User: The target is the MCM-like protein MJ0961 from Methanocaldococcus jannaschii.

Target sequence: RNEELIETLNELGRKKNIIDILSNYLISQIKGYELVKKAIFLQQIKGAFKFLPDGTPLRRDSHILLITDPGIGKSTMLRRIARLFPQNAYASVTTATGGGLTAIVTREATEIGDGWVVKPGVFVRANEGTACIDELTVDKNVMKYILEAMESQTIHVNKGGINVKLPARCAVLAACNPKRGRFDRNLTVIEQIDIPAPLLSRFDLIFPLMDKPNRKSDEEIAEHILNTHIETATKDYKILGAIDIDGITVDEKLLKYYIIYARSCAYIEENQDLYLGEFDETKLIMPYLTDKAKKMIKKYYLEMRKLGEGDNPIPITARQLEAIIRIAEMHAKARLSDKVEDVDAEVAISIIDDCLKQVAYD

Starting nanobody, numbered sequentially: EVQLVESGGGVVQPGGSLRLSCAASGFTFSDYTLYWYRQAAGIERELIASIDTGGDTNYVDSVKGRFTISRDNSENTMYLQMNSLRAEDTGLYYCATDYYDWYTGREYDYWGQGTLVTVSS

In silico complex, binder last:
Amino acid sequence: RNEELIETLNELGRKKNIIDILSNYLISQIKGYELVKKAIFLQQIKGAFKFLPDGTPLRRDSHILLITDPGIGKSTMLRRIARLFPQNAYASVTTATGGGLTAIVTREATEIGDGWVVKPGVFVRANEGTACIDELTVDKNVMKYILEAMESQTIHVNKGGINVKLPARCAVLAACNPKRGRFDRNLTVIEQIDIPAPLLSRFDLIFPLMDKPNRKSDEEIAEHILNTHIETATKDYKILGAIDIDGITVDEKLLKYYIIYARSCAYIEENQDLYLGEFDETKLIMPYLTDKAKKMIKKYYLEMRKLGEGDNPIPITARQLEAIIRIAEMHAKARLSDKVEDVDAEVAISIIDDCLKQVAYD
Amino acid sequence: EVQLVESGGGVVQPGGSLRLSCAASGFTFSDYTLYWYRQAAGIERELIASIDTGGDTNYVDSVKGRFTISRDNSENTMYLQMNSLRAEDTGLYYCATDYYDWYTGREYDYWGQGTLVTVSS
């Protein structure tokens, strides 16, 4: 029933650590990397629907880049997110062409002759969802198509009497290895990224994931993997993949409902009539930025502007300020709040600061 | 210079098999959709099979189940395996390619010269 589901979702949102729990549940096959899992979970929630005075929508998606040693599980994370919603999609650049990521135009035989057919690529299939792009750096010729798709969010086709604009408004979750296949600990992270600056600048969050030998962590990872295989072999995966949060059984289905509930801001009472009636996202009430949160974000941005002048490998610009705001909005929505508070700003700053420090200094 | 060179045509009895090849050069083969067309005497050229960059195939109804199109991107070669051949399959078989670059708006179309297949008893 809708009323029982809504009550359950609201109860979940009141749990203090719900975002940490759900992000770990979302990517349960991989041990560790809690900050990365949180960022990916927040990416699925999306930022607030907001519009400029002329009616132009502001970007609500954050783009995430994972740069990993082999064997960390980047492909597992990407494939997990790709199967989360029908509007999410997965592709590996190793096996894809520029057309396969965006659009292919071919002739095909039909009952009445042959005709031109447009086949949507990953960015088009992931419209309003997440495009999970694996092995981003293996084909430099493909990168120009990825950059253009991310910038324009529209694929235009004008061929053989077909004149269409295919929307490609998606979040991007991309992954690659360092230039030499594995991180060299004697080099900075930024020195090992084989991505042109224009494309690199499109990612709000860049996470280096290094395979650092640690006997205890390796044992925990191995035990986690073995336990996952045992559980899936003995019972229905849906049942085995459930967790209990204070008497609430959370499975894949409830996780999906929670993300949609948070994404749509349906937990805000004023939105419920709009959601049940004629839906118009321009009329949705979004969490608003409190004065405390605004001051905290502004202070961080100005401080980073001063520190980064002249030699910051990733410049601190107004784009970074917008990224912090989007992530704070995602966090507020993820805890079912009608306000973006200082706790949300603190988490958003923490994520951005960690990414910048790892890329620039580590 | 772009080249598409068909081979494998010949004379075969009804019920027999032939394998056509199309060797390509002068362009990035993996980016292109590949086609086989055939032309019987007095009839317009007919699209009979296609294979796109992802390997998805399409066939005209008259050849479904009998003909198989394939591509080998490492050898820049496309094939047409023709089984259970019929007299009406007689004709000149062309390989063709195209590519539409949505980024630049450019169109690229290339054709071979054809290889003759004759099915007669």
């Amino acid at each position: 029933r809708n009323e029982e589901l809504i009550e359950t979702l609201n109860e979940l949102g009141r749990k203090k650590n719900i975002i940490d729990i759900l992000s770990n549940y979302l990517i349960s096959q991989i041990k560790g990397y809690e900050l990365v899992k949180k960022a990916i979970f927040l990416q699925q929630i999306k930022g607030a629907f907001k519009f400029l005075p002329d009616g132009t929508p502001l970007r609500r998606d954050s783009h995430i880049l994972l740069i990993t040693d082999p064997g960390i599980g980047k492909s597992t994370m990407l494939r997990r997110i790709a199967r989360l919603f029908p509007q999410n999609a997965y592709a590996s650049v190793t096996t894809a062409t520029g057309g396969g990521l965006t659009a292919i135009v071919t002739r095909e035989a039909t009952e009445i002759g042959d005709g031109w057919v447009v086949k949507p690529g990953v960015f088009v299939r992931a419209n309003e969802g997440t495009a999970c792009i694996d092995e981003l750096t293996v084909d430099k010729n493909v990168m120009k198509y990825i950059l253009e798709a991310m910038e324009s969010q529209t694929i235009h086709v004008n061929k053989g009497g077909i004149n269409v604009k295919l929307p490609a408004r998606c979040a991007v979750l991309a992954a690659c290895n360092p230039k030499r296949g594995r991180f060299d600990r004697n080099l900075t992270v930024i020195e090992q990224i084989d991505i042109p600056a224009p494309l690199l600048s499109r990612f709000d969050l860049i996470f280096p994931l290094m395979d650092k030998p640690n006997r205890k962590s390796d044992e925990e990872i191995a035990e986690h993997i073995l336990n996952t295989h045992i559980e899936t072999a003995t019972k229905d995966y849906k049942i085995l993949g459930a967790i209990d949060i204070d008497g609430i059984t959370v499975d894949e289905k409830l996780l999906k409902y929670y993300i949609i509930y948070a994404r749509s801001c349906a937990y805000i009472e004023e939105n419920q009539d709009l959601y049940l009636g004629e839906f118009d996202e321009t009329k949705l009430i979004m969490p608003y930025l409190t004065d405390k949160a605004k001051k905290m974000i502004k202070k961080y941005y100005l401080e980073m502007r001063k520190l980064g002048e002249g030699d910051n490998p990733i410049p601190i610009t107004a784009r970074q300020l917008e990224a912090i705001i989007r992530i704070a909005e995602m966090h507020a929505k993820a805890r079912l709040s009608d306000k973006v508070e200082d706790v949300d700003a603190e988490v958003a700053i923490s994520i951005i600061d960690d990414c910048l420090k790892q890329v620039a200094y580590d | 210079e772009v080249q598409l060179v068909e081979s494998g045509g010949g004379v075969v009895q009804p019920g027999g098999s032939l394998r056509l090849s199309c060797a390509a050069s002068g362009f990035t083969f993996s980016d292109y959709t590949l086609y086989w067309y055939r032309q019987a005497a007095g009839i317009e050229r007919e699209l009979i099979a296609s294979i796109d960059t992802g390997g998805d195939t399409n066939y005209v109804d008259s050849v479904k189940g009998r003909f198989t199109i394939s591509r080998d991107n490492s050898e820049n070669t496309m094939y047409l395996q023709m089984n259970s051949l019929r007299a009406e399959d007689t004709g000149l078989y062309y390989c063709a390619t195209d590519y539409y670059d949505w980024y630049t708006g450019r169109e690229y179309d290339y054709w071979g010269q054809g290889t003759l297949v004759t099915v007669s008893s």

Expert: All structures and effects on binding here are computed rather than measured.

User: What does Y99W do in the first round?

Expert: The binder's Y99, in CDR3, hydrogen-bonds to target Y145. Predicted affinity decreases with the substitution, so the starting design stays. The complex cannot be modelled reliably; perhaps the bulkier ring, lacking a hydroxyl, fits poorly.

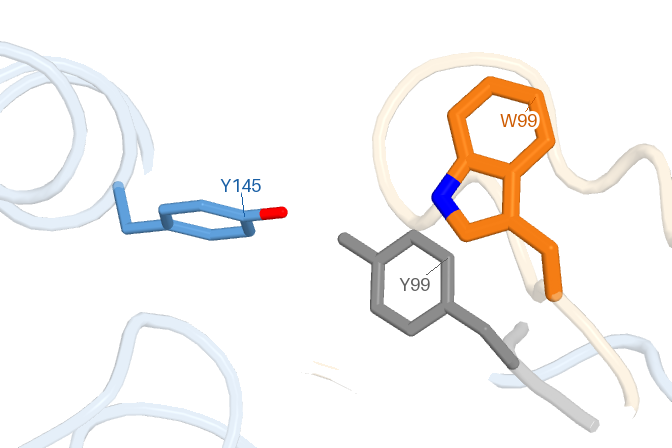
Y99W beside target Y145, with the old side chain gray, the new one orange and the target blue. Throughout, dashed lines are the polar contacts of just the one model drawn; a bond that most other predictions lack is treated as absent in the text.

User: What about T53I+Y103L?

Expert: T53 in CDR2 grazes target T97 and I104, while Y103 in CDR3 rests against target Y145 and E148. The pair is expected to help and becomes the current lead. I53 sits more snugly against both neighbors, and L103 adds target K144. Better nonpolar packing may be the reason, though neither substitution is isolated.

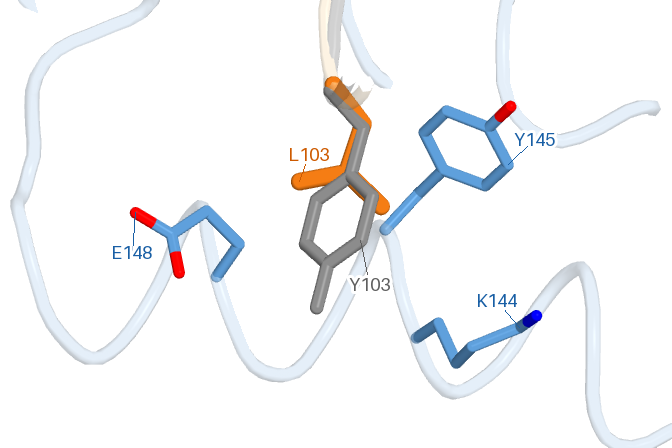
Y103L with target K144, Y145 and E148.

User: And S30R+G54Y?

Expert: S30 in CDR1 brushes target T97, and G54 in CDR2 has no lasting contact. Predicted affinity is about the same, so the lead stands. R30 forms a salt bridge with target D139, and R30 and Y54 hydrogen-bond to the target backbone at A96 and G100, respectively. These contacts don't explain the lack of gain.

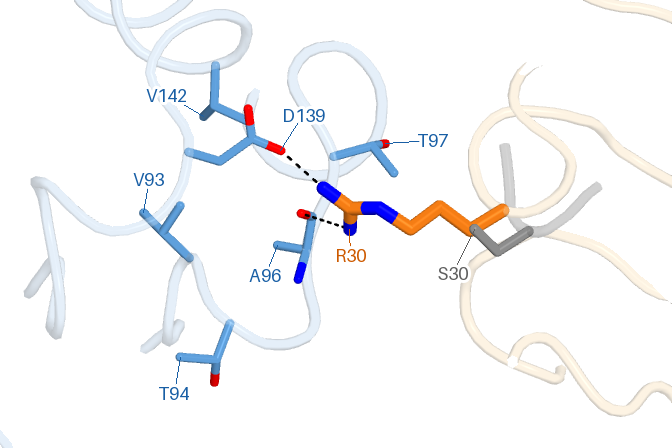
S30R near target A96, T97 and D139.

User: How does T33Q fare?

Expert: T33 in CDR1 lies against target T106. The substitution is expected to make little difference and is dropped. Glutamine keeps that contact without finding another.

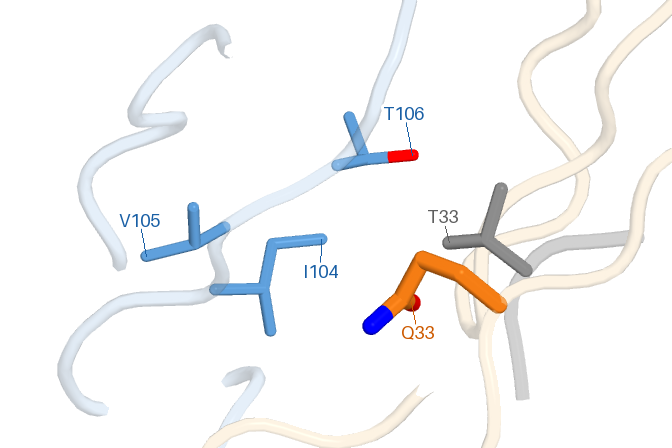
T33Q with target I104, V105 and T106.

User: What does G54Y do alone?

Expert: Replacing this glycine, which has no steady partner, leaves predicted affinity level and the lead unchanged. Y54 hydrogen-bonds to the backbone of target G100, but losses elsewhere, including binder Y99's bond to target Y145, may offset that.

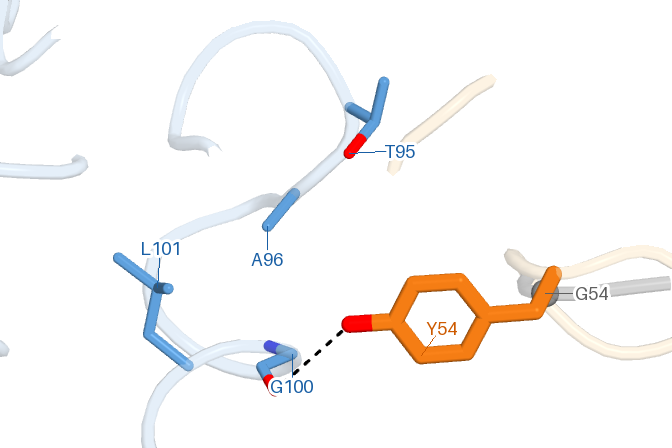
G54Y near target T95, A96, G100 and L101.

User: And T33Q+G54Y?

Expert: In the current lead, T33 touches target T106 and G54 is unengaged. Predicted affinity increases, and both substitutions are kept. Q33 hydrogen-bonds to the target backbone at V105, Y54 does so at G100, and both contact target I104. Binder D56 also gains a salt bridge to target K119. Since each was neutral alone, they probably settle onto this strand cooperatively.

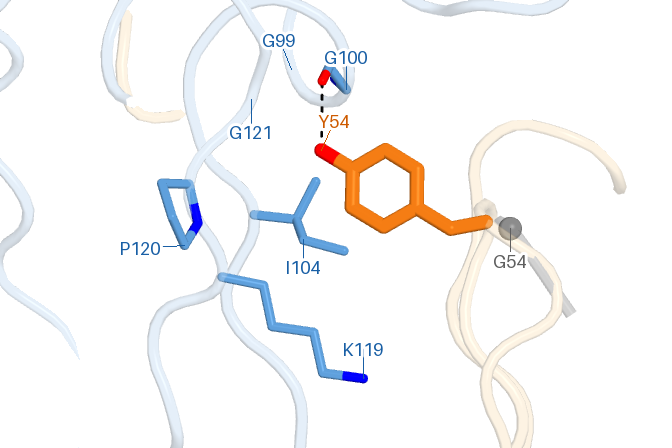
G54Y with target G100, I104 and K119.

User: What happens with R106S?

Expert: Binder R106, in CDR3, makes no persistent contact. Predicted affinity holds steady, and arginine stays. Serine makes none either, suggesting that the position contributes little.

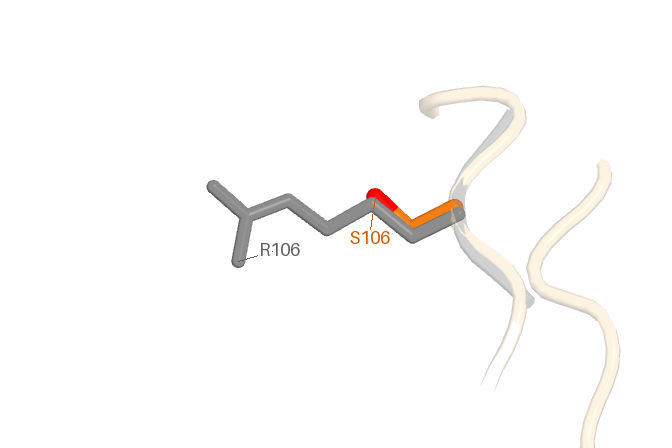
R106S, with no target residue close enough to draw.

User: How about I53T+D61K?

Expert: I53 leans on target I104, and framework D61 lies near the similarly negative target E111. The pair is expected neither to help nor to hurt, and is set aside. K61 makes a salt bridge with E111, while T53 only skims I104. The effects might cancel, or both might be small.

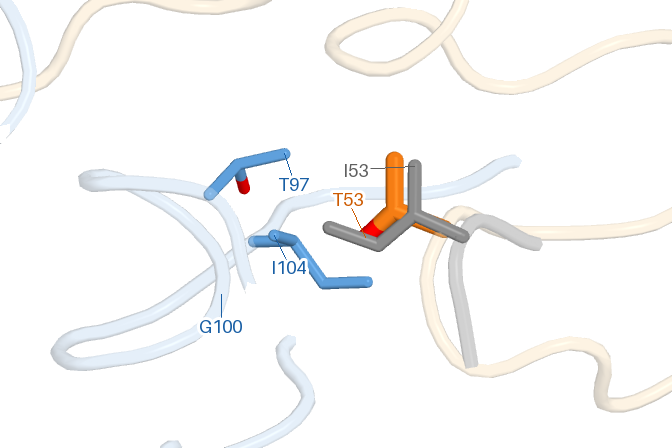
I53T with target T97, G100 and I104.

User: What does D109E change?

Expert: Binder D109, in CDR3, has no stable target partner. Predicted affinity is essentially unchanged, as is the lead. Glutamate preserves the charge and finds no partner despite its extra length.

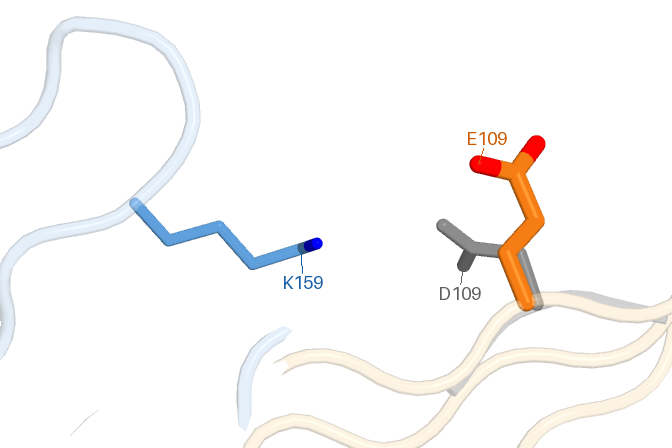
D109E with target K159.

User: And S30R+D61K+Y110H?

Expert: S30 grazes target T97, D61 is near target E111, and Y110 in CDR3 lacks steady contact. No real change in affinity is predicted, so none is adopted. R30 and K61 form salt bridges with target D139 and E111, respectively. Such pairs may barely repay the cost of shedding water.

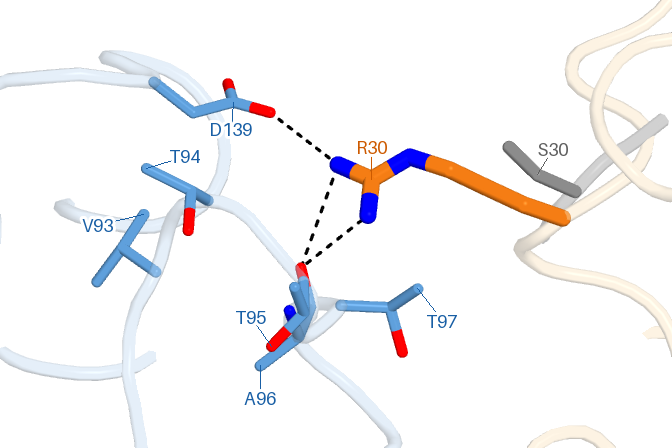
S30R beside target A96, T97 and D139.

User: What about D31Q+Q33I+Y54H?

Expert: D31 in CDR1 touches target T97, while Q33 and Y54 bond to the target backbone and share target I104. This combination is expected to hurt and is discarded. Q31 keeps its contact, but I33 and H54 lose both backbone bonds and the I104 packing, and binder D56 loses its salt bridge. Those losses plausibly account for the decline, though no single substitution can be blamed.

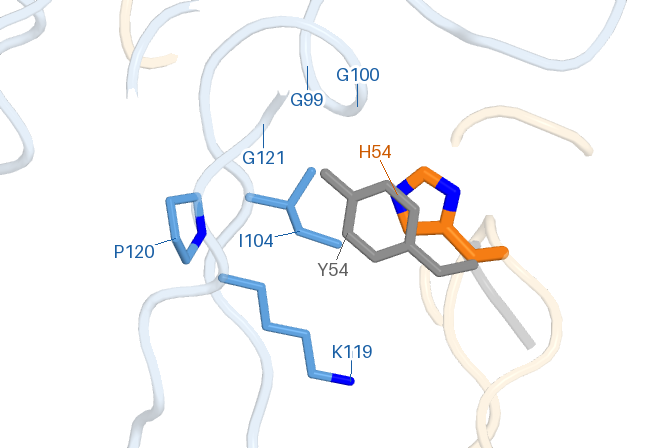
Y54H with target G100, I104 and K119.

User: How does S30R+I53T+D109E fare?

Expert: S30 lightly meets target T97, I53 rests on target I104, and D109 has no partner. Predicted affinity increases slightly, making this the current lead. R30 lies against T97 and hydrogen-bonds to the backbone of target A96, without the D139 bridge. T53 makes only glancing contacts, and E109 none that last. Each substitution appeared in a neutral round earlier, so the source of this small gain is unclear.

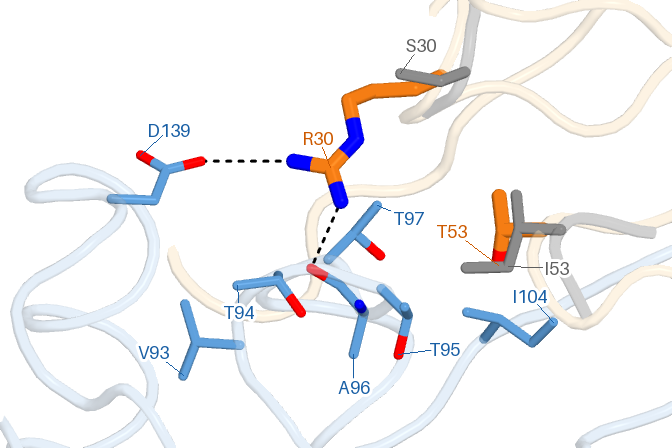
S30R+I53T near target A96, T97 and I104.

User: And Y54S+D101L+E107T?

Expert: Y54 now hydrogen-bonds to the target backbone at G100, P120 and G121. In CDR3, D101 bonds to target Y145, and E107 pairs with target K159. Predicted affinity decreases sharply, and the lead is retained. No trustworthy bound arrangement emerges, possibly because several polar anchors disappear together.

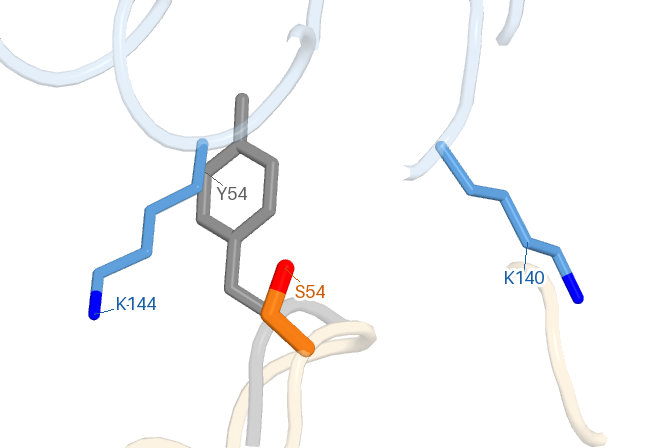
Y54S, with the old binder laid onto the new pose and target K140 and K144 drawn.

User: What does Q33V do?

Expert: Q33 contacts target I104 and T106 and bonds to the backbone of target V105. With valine, predicted affinity stays about level, so glutamine remains. V33 keeps only the T106 contact, which suggests that the backbone bond is dispensable in this background.

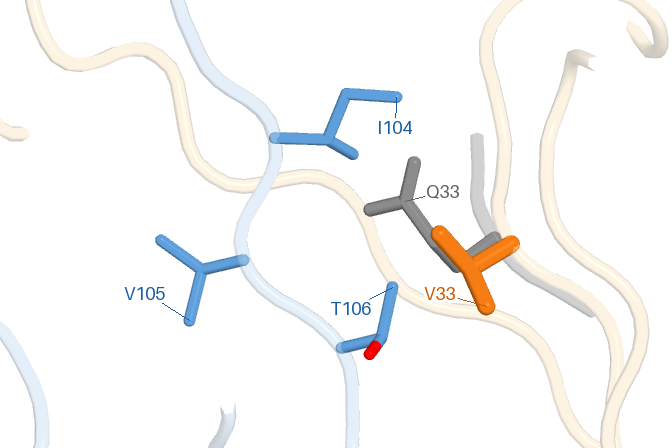
Q33V with target I104, V105 and T106.

User: Which design comes out best?

Expert: The one carrying S30R+T33Q+G54Y+Y103L+D109E, with position 53 back to threonine. Its predicted affinity is far above that of the start, and its interface is modelled with moderate confidence.

Final sequence: EVQLVESGGGVVQPGGSLRLSCAASGFTFRDYQLYWYRQAAGIERELIASIDTYGDTNYVDSVKGRFTISRDNSENTMYLQMNSLRAEDTGLYYCATDYYDWLTGREYEYWGQGTLVTVSS

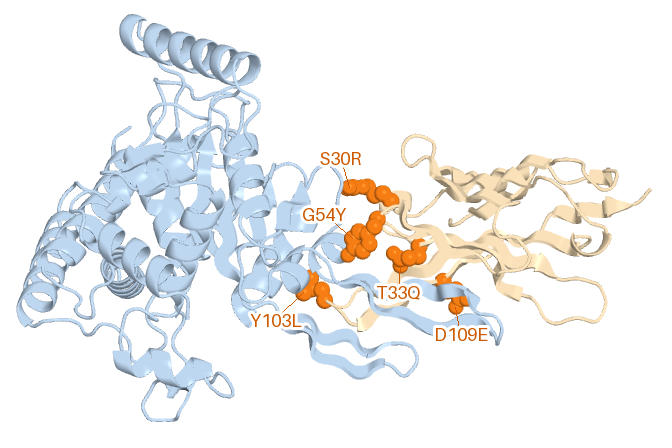
The whole final complex, with the target pale blue, the binder pale orange and side chains that differ from the start as orange spheres.

User: What does this target want from a binder?

Expert: The predictions favor a CDR3 that mixes large nonpolar side chains with polar anchors. Binder Y100 covers target V105 and V157 to K159, while W102 and L103 meet the target helix at Y145 and E148. Binder Y99 and D101 hydrogen-bond to Y145, and acidic E107 pairs with K159. Elsewhere, binder Y35, L47 and N58 line the target strand from R107 to A109, and acidic D52 and D56 meet target K119. Many of these, including Y100 and W102, were never varied, so their importance is inferred from contacts.

Near target I104, the predictions favor tyrosine at binder position 54 together with glutamine at 33, although valine is tolerated there in the final background. Position 53 accepts threonine or isoleucine, and arginine at 30 offers at most a small, uncertain benefit. Extra salt bridges to target D139 or E111 bring no evident gain. The changes to avoid are tryptophan at 99 and combinations that remove Y54 along with the polar contacts of Q33, or of D101 and E107.